# Editing a minibinder against an HTH cro/C1-type domain

The target is an HTH cro/C1-type domain-containing protein.

Target sequence: MSTTPGTALDNQLRRLRFEHGEMTQDALARAVGITRQTIVALEGGRYAPSLELAMRIADVFGRRVDEVFYWRNGSPPPPKI

Starting binder sequence: GLPLEDFSEEEKREMAKDKARDNIRTMRALVKASGLSKEVKRSIEERLKARRKNPGDPGLAEDVFKTFLDVVRAMAEANQ

The predicted pose of the binder on its target:
Amino acid sequence: MSTTPGTALDNQLRRLRFEHGEMTQDALARAVGITRQTIVALEGGRYAPSLELAMRIADVFGRRVDEVFYWRNGSPPPPKI
Amino acid sequence: GLPLEDFSEEEKREMAKDKARDNIRTMRALVKASGLSKEVKRSIEERLKARRKNPGDPGLAEDVFKTFLDVVRAMAEANQ
């Protein structure tokens, strides 16, 4: 139970991409104006996005930012639905 | 933001400072445009001011981000 990923901020990007027409990481990256490598790092929990980037990502899925990103330590619940 | 594996520790530290500055600027703009009460807006600004006093804090950008998530969630819960 002591293993910690690179950031305490977790996300729902893989699930949301799948639900959003099985969007690829490259397609998401293009939609928000960043590299695919950055999306891979965000999705894998190795890198926390800027607030602006997080908002752009949430807009792609039509979700609130707190439905896409949340604290891994369990304080905030995961996004509903 | 770029994957961290391509940068030195000094470059990573400077990138963290830039991200924190960007997050604070973005948060202020959102708060200014929001329908939040003056009391809530003042509380958020005070928190952001305290964070600017320590710009080299490696966790500052993430702390500002977490503060924003708390605000967004609280607003959503207040509305339904």

All structures and effects on binding described here come from computational prediction, not from laboratory measurement.

## D70G

The predicted change in binding for D70G is a decrease. The starting design has no reliable placement on the target, and replacing Asp70 in the binder's third helix does not supply one. Glycine removes a negative charge, but it offers no side chain to bury and tends to loosen a helix. The starting design remains the running best.

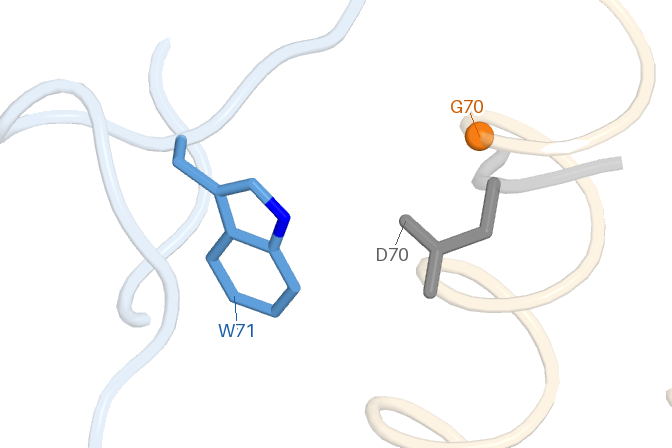
D70G near target Trp71, with the old side chain in gray, the new one in orange and target residues in blue. Only one of the repeated predictions is pictured each time, with dashes for its possible hydrogen bonds; only those that persist from model to model count as bonds in the text.

## L2I/K19R/F65V

The modelled effect of L2I/K19R/F65V, judged against the running best, is a reduction in binding. The binder's edits at Leu2 in the opening loop and Lys19 in the first helix are conservative, whereas the third helix trades the large ring of Phe65 for a small branched group. Neither complex is placed reliably, so contacts cannot show which edit matters.

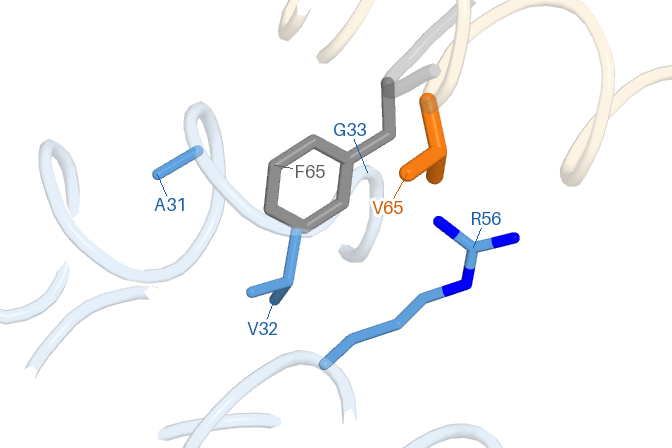
F65V with target Ala31, Val32, Gly33 and Arg56, the old binder laid onto the new pose.

## L4Y/T26L/V72K

In the prediction, L4Y/T26L/V72K underperforms the running best. The binder gains an aromatic ring in its opening loop, a greasier side chain in its first helix and a positive charge in its third. Its position on the target stays uncertain, and the three effects cannot be separated.

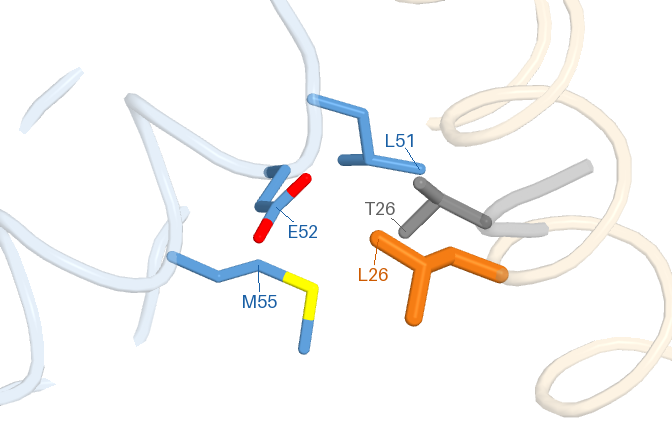
T26L beside target Leu51, Glu52 and Met55.

## L69Q

For L69Q, predicted binding is down. Glutamine puts a polar amide in place of the binder's hydrophobic Leu69, in the third helix. Losing a surface suited to burial may be the cost, although there is no trustworthy arrangement in which to check this.

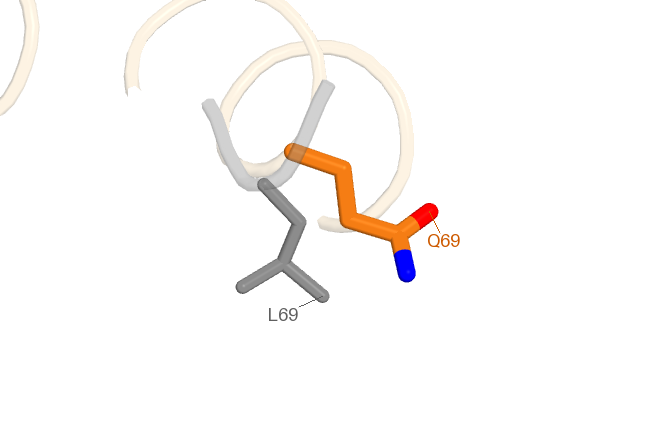
L69Q, with the old binder laid onto the new pose and no target residue close enough to draw.

## L69E

Introducing L69E is expected to lower binding to the target, and the binder again finds no definite site. Both a neutral amide and a charged carboxylate now fare worse than leucine, which suggests that binder position 69 needs hydrophobic character.

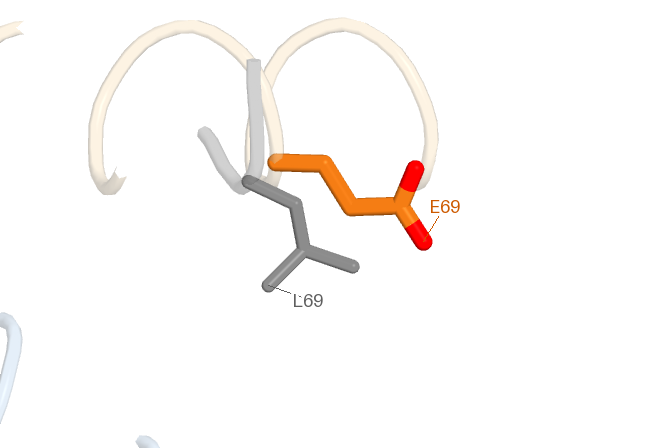
L69E, with the old binder laid onto the new pose and no target residue near enough to show.

## K19I/F65Y

As a result of K19I/F65Y, predicted affinity decreases. The binder's first helix loses a charge, and the ring at position 65 in its third helix gains a hydroxyl, which would be costly to bury without a partner. The docking is too uncertain to test that idea or to single out either edit.

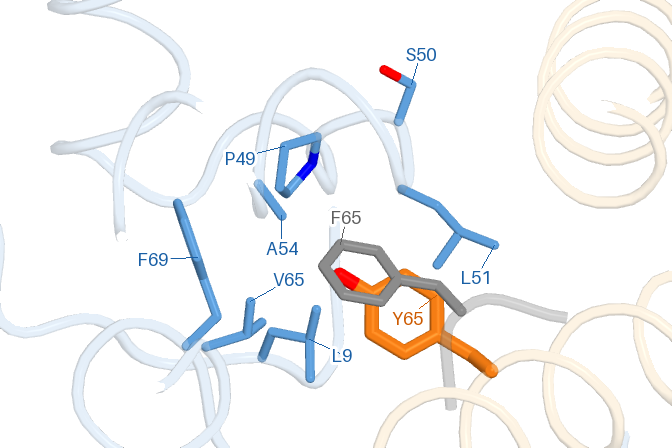
F65Y among target Leu9, Pro49, Leu51, Ala54, Val65 and Phe69.

## D70V

The computed change in binding for D70V is a large increase. The binder now settles into a well-defined position, with Val70 in its third helix resting against Pro78 in the target's C-terminal tail.

A proline ring presents a nonpolar surface that suits valine better than a water-seeking aspartate. Since glycine did not help here, the gain probably requires adding a hydrophobic group as well as removing the charge. D70V is carried forward as the running best.

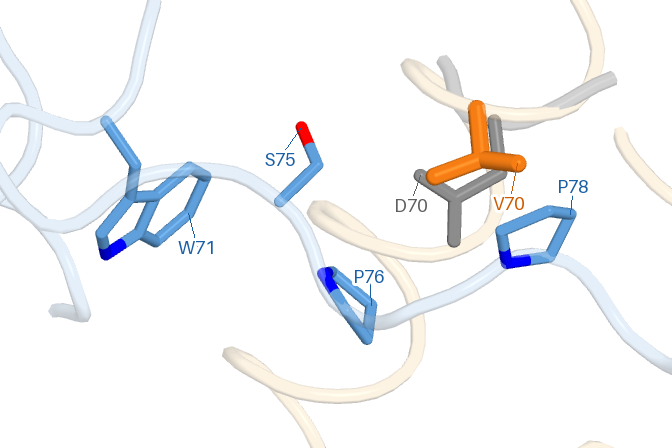
D70V with target Trp71, Ser75, Pro76 and Pro78.

## E62V

Judged against the running best, the predicted effect of E62V is a large reduction in binding. The binder's Glu62, in the third helix, lies against target Trp71 and forms a hydrogen bond with it. Valine is shorter and has no side-chain atom able to form that bond, which may explain why the complex loses its defined arrangement.

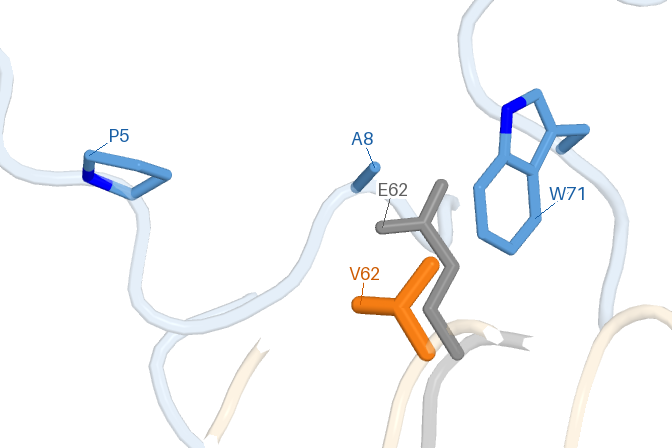
E62V near target Pro5, Ala8 and Trp71.

## L4F/V40P

L4F/V40P falls far below the running best in predicted binding, and its placement is unreliable. The binder's Leu4, in the opening loop, has no consistent target contact, while Val40 in the second helix leans on target Ile81. Proline lacks the backbone NH that a helix uses for hydrogen bonding, so V40P is the likelier culprit, though it is not tested alone.

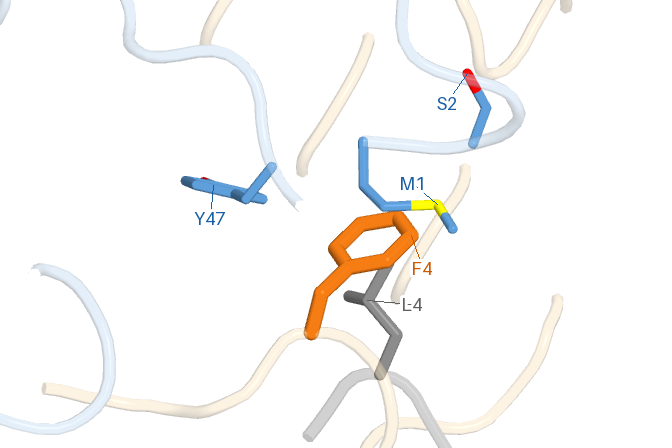
L4F near target Met1, Ser2 and Tyr47, the variant laid onto the earlier design's pose.

## L2P/S37F/A76Q

For L2P/S37F/A76Q, modelled binding is sharply down. Before the edits, the binder's Leu2 touches target Ala41, its loop residue Ser37 has no stable partner, and Ala76 in its third helix just grazes target Arg64. Afterwards the binder has no dependable position. These modest contacts do not explain so large a loss.

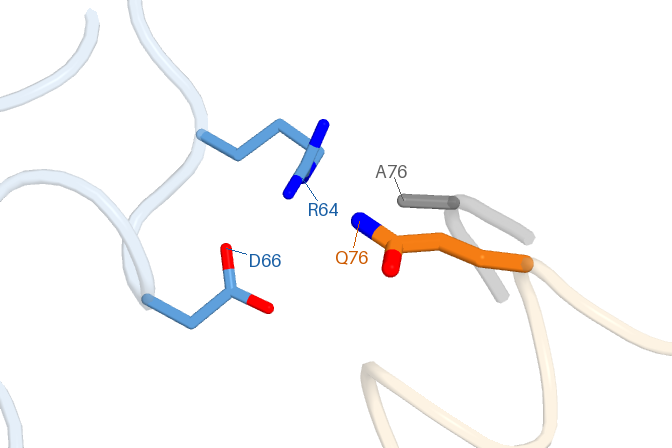
A76Q beside target Arg64 and Asp66.

## E62M

Introducing E62M is predicted to lower binding greatly, leaving the docking unresolved. Methionine has the reach that valine lacks and could lie against target Trp71, but it is a poor hydrogen-bond acceptor. The two results together suggest that the binder relies on the polar end of Glu62.

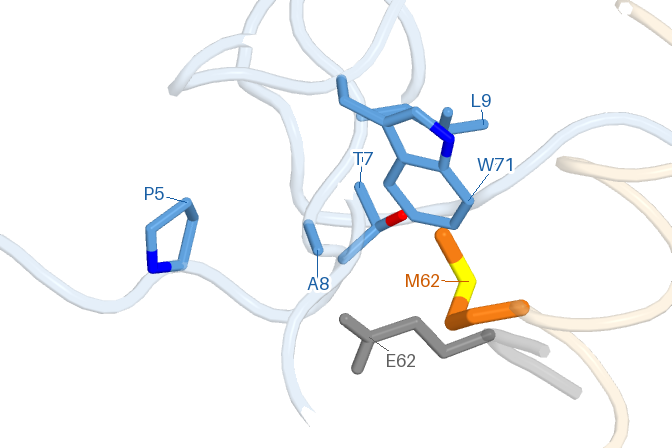
E62M with target Pro5, Thr7, Ala8, Leu9 and Trp71.

## K19Q/P58G

With K19Q/P58G, computed affinity decreases. The binder's Lys19 donates a hydrogen bond to the backbone of target Ala48. Gln19 keeps that bond, adds one to the backbone of Pro49 and rests against Ser50. Binder position 58, in the third helix, makes no lasting target contact as proline or glycine.

Elsewhere, binder Phe65 gains contact with target Phe69 and binder Val72 with target Asp66, while binder Met27 loses target Leu51. The contacts do not account for the decline, although added flexibility from glycine is one possibility. A richer set of contacts need not mean a better design.

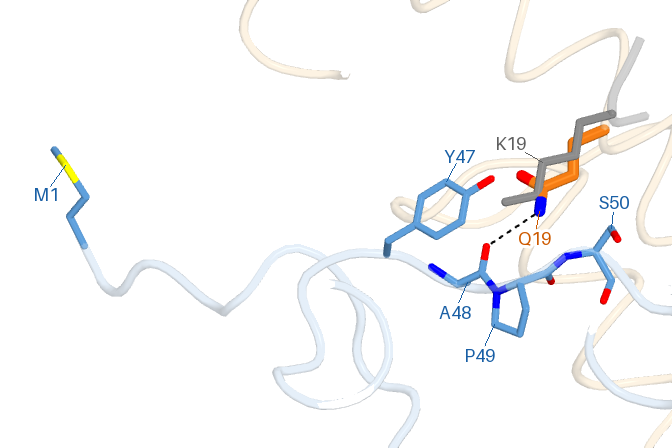
K19Q beside target Tyr47, Ala48, Pro49 and Ser50.

## V70L

The predicted change for V70L is a large decrease in binding. The binder's contact with target Pro78 gives way to an uncertain placement, even though leucine is also hydrophobic. Of the four residues seen at binder position 70, only valine yields a defined complex, suggesting a need for a nonpolar group of just the right size and shape.

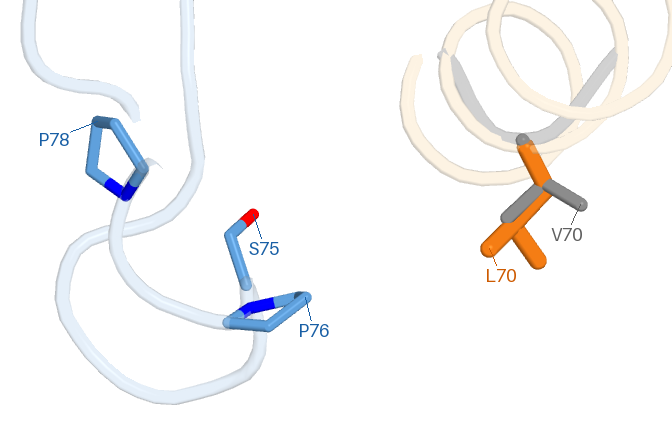
V70L near target Ser75, Pro76 and Pro78.

## L2P/R51Y

The expected effect of L2P/R51Y on binding, judged against the running best, is an improvement. Binder Pro2 gives up the contact that leucine made with target Ala41, and position 51 in the binder's second helix has no steady partner as arginine or tyrosine.

The binder shifts on the target, so the benefit may be indirect; the contacts at the edited positions do not explain it. L2P also appeared in a much poorer variant, which shows how little a group of edits reveals about any one member. Both edits join D70V in the running best.

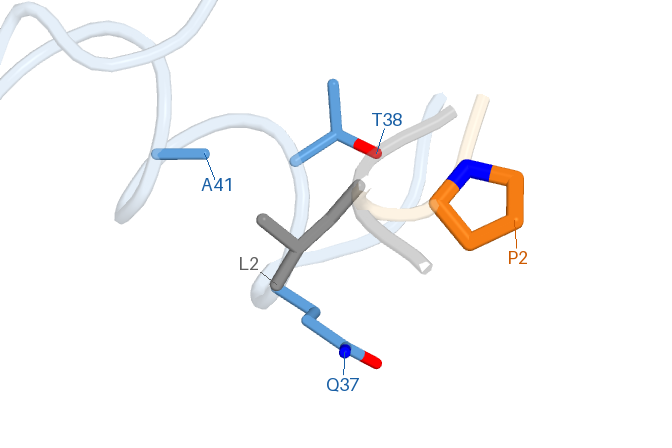
L2P with target Gln37, Thr38 and Ala41.

## P3L/T26I/K66L

P3L/T26I/K66L outperforms the running best in predicted binding. In the binder's first helix, Thr26 touches target Leu51, whereas Ile26 also reaches Glu52 and Met55. Exchanging a hydroxyl for hydrocarbon plausibly suits this largely nonpolar patch. In the third helix, Lys66 lies against target Trp71, while Leu66 only brushes Ala8, Leu9, Trp71 and Pro79. In the opening loop, Leu3 loses the contact that proline made with target Gln37.

The surrounding interface adjusts too. Binder Arg47 meets target Pro79, binder Leu69 meets target Phe69, and binder Glu62 forms a hydrogen bond to the backbone of target Ala8 while no longer resting on Trp71. Binder Met27 and Phe65 both lose contact with target Leu51.

Ile26 is an attractive explanation, but no variant isolates it, and leucine at that position was part of an earlier, poorer variant. All three edits are carried forward.

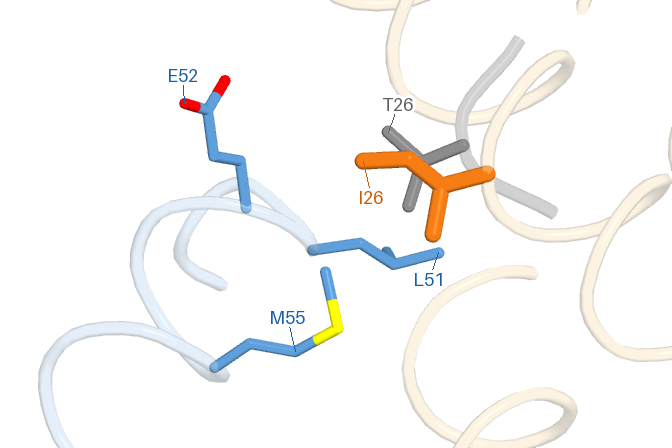
T26I against target Leu51, Glu52 and Met55.

## R47E/L66F/L69E

For R47E/L66F/L69E, predicted binding is far down, and the complex is no longer well defined. In the running best, Arg47 in the binder's second helix rests on target Pro79, Leu66 makes only light contacts, and Leu69 nestles against target Val65, Asp66, Phe69 and Tyr70.

Glu69 would bring a negative charge to a mostly hydrophobic patch and close to target Asp66. That fits the earlier losses at this position, but the charge reversal at 47 and the bulkier ring at 66 may also contribute.

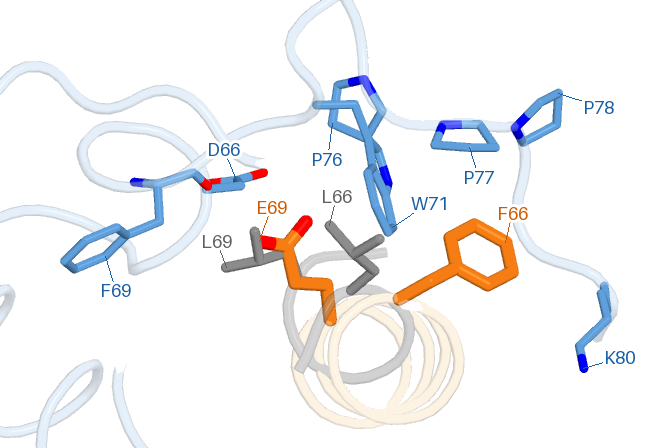
L69E and L66F with target Asp66, Phe69, Trp71, Pro78 and Lys80.

## V71Y

Introducing V71Y is expected to lower binding substantially. The binder's Val71, in the third helix, makes only glancing contact with target Ile81, yet with tyrosine the binder loses its clear placement. The large ring may crowd the target's tail or disturb the packing of the binder's own helices. A light contact does not guarantee spare room.

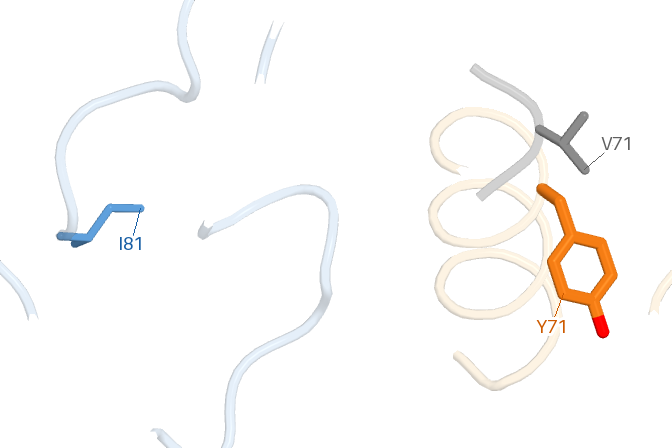
V71Y beside target Ile81.

## K19M

As a result of K19M, predicted affinity roughly holds. Binder Met19 keeps the contact that lysine now makes with target Ser50 but loses the hydrogen bond to the backbone of Ala48, while binder Leu3 picks up target Gln37. That bond appears dispensable, or its loss is offset. The edit is not carried forward.

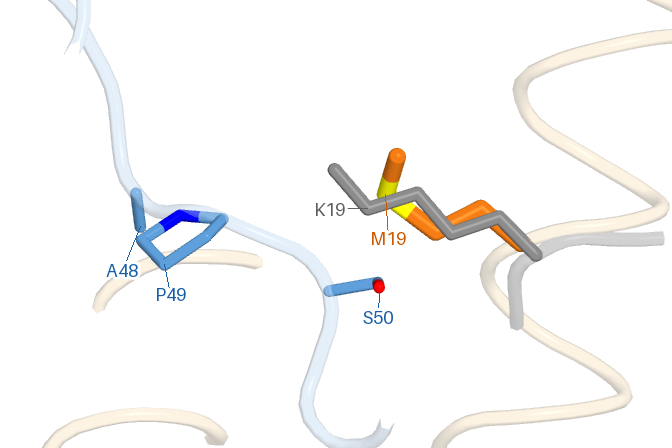
K19M with target Ala48, Pro49 and Ser50.

## The design carrying L2P/P3L/T26I/R51Y/K66L/D70V

The best design overall combines these six edits. It is predicted to bind far better than the starting design, with a confidently modelled interface.

Final binder sequence: GPLLEDFSEEEKREMAKDKARDNIRIMRALVKASGLSKEVKRSIEERLKAYRKNPGDPGLAEDVFLTFLVVVRAMAEANQ

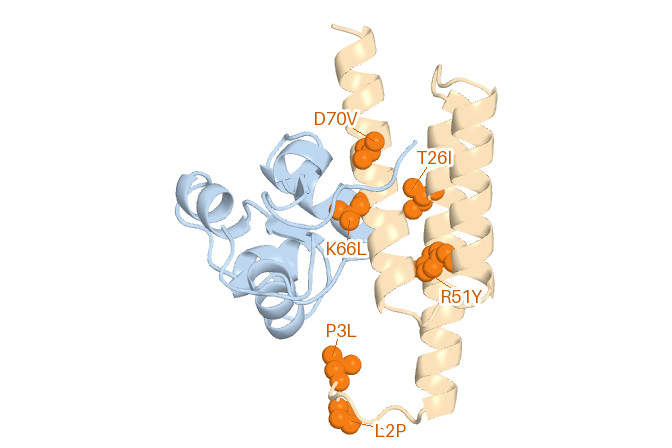
The whole final complex, with the target in pale blue, the binder in pale orange and side chains that differ from the start as orange spheres.

## What this target wants from a binder

The predictions favor a hydrophobic face on the binder's third helix. Phe65 sits among target Leu9, Ala48, Pro49, Ala54 and Phe69, and Phe68 covers target Leu51, Met55 and Val65. Leu69 and Val72 extend this face across target Val65 and Asp66. From the first helix, Ile26 adds nonpolar contact around target Leu51 and Met55.

The target's tail appears to prefer compact nonpolar partners. Binder Val70, the edit with the clearest individual benefit, ends up against target Ile81, as does binder Val40, while binder Arg47 lies on target Pro79.

Polar groups complete the modelled interface. Position 62 favors glutamate, which bonds to the backbone of target Ala8. Binder Asn23 bonds to the backbone of target Leu51, and binder Arg73 forms a salt bridge with target Asp66. Position 19 accepts either lysine or methionine beside target Ser50. Binder Asp22 and Arg73 sit near like charges, target Glu52 and Arg64 respectively, but neither pairing is tested.

The predictions argue against polar residues at binder position 69, valine or methionine at 62, aspartate, glycine or leucine at 70, and a bulky ring at 71. With less certainty, because those edits came in groups, they also discourage replacing Phe65 or putting proline into the second helix.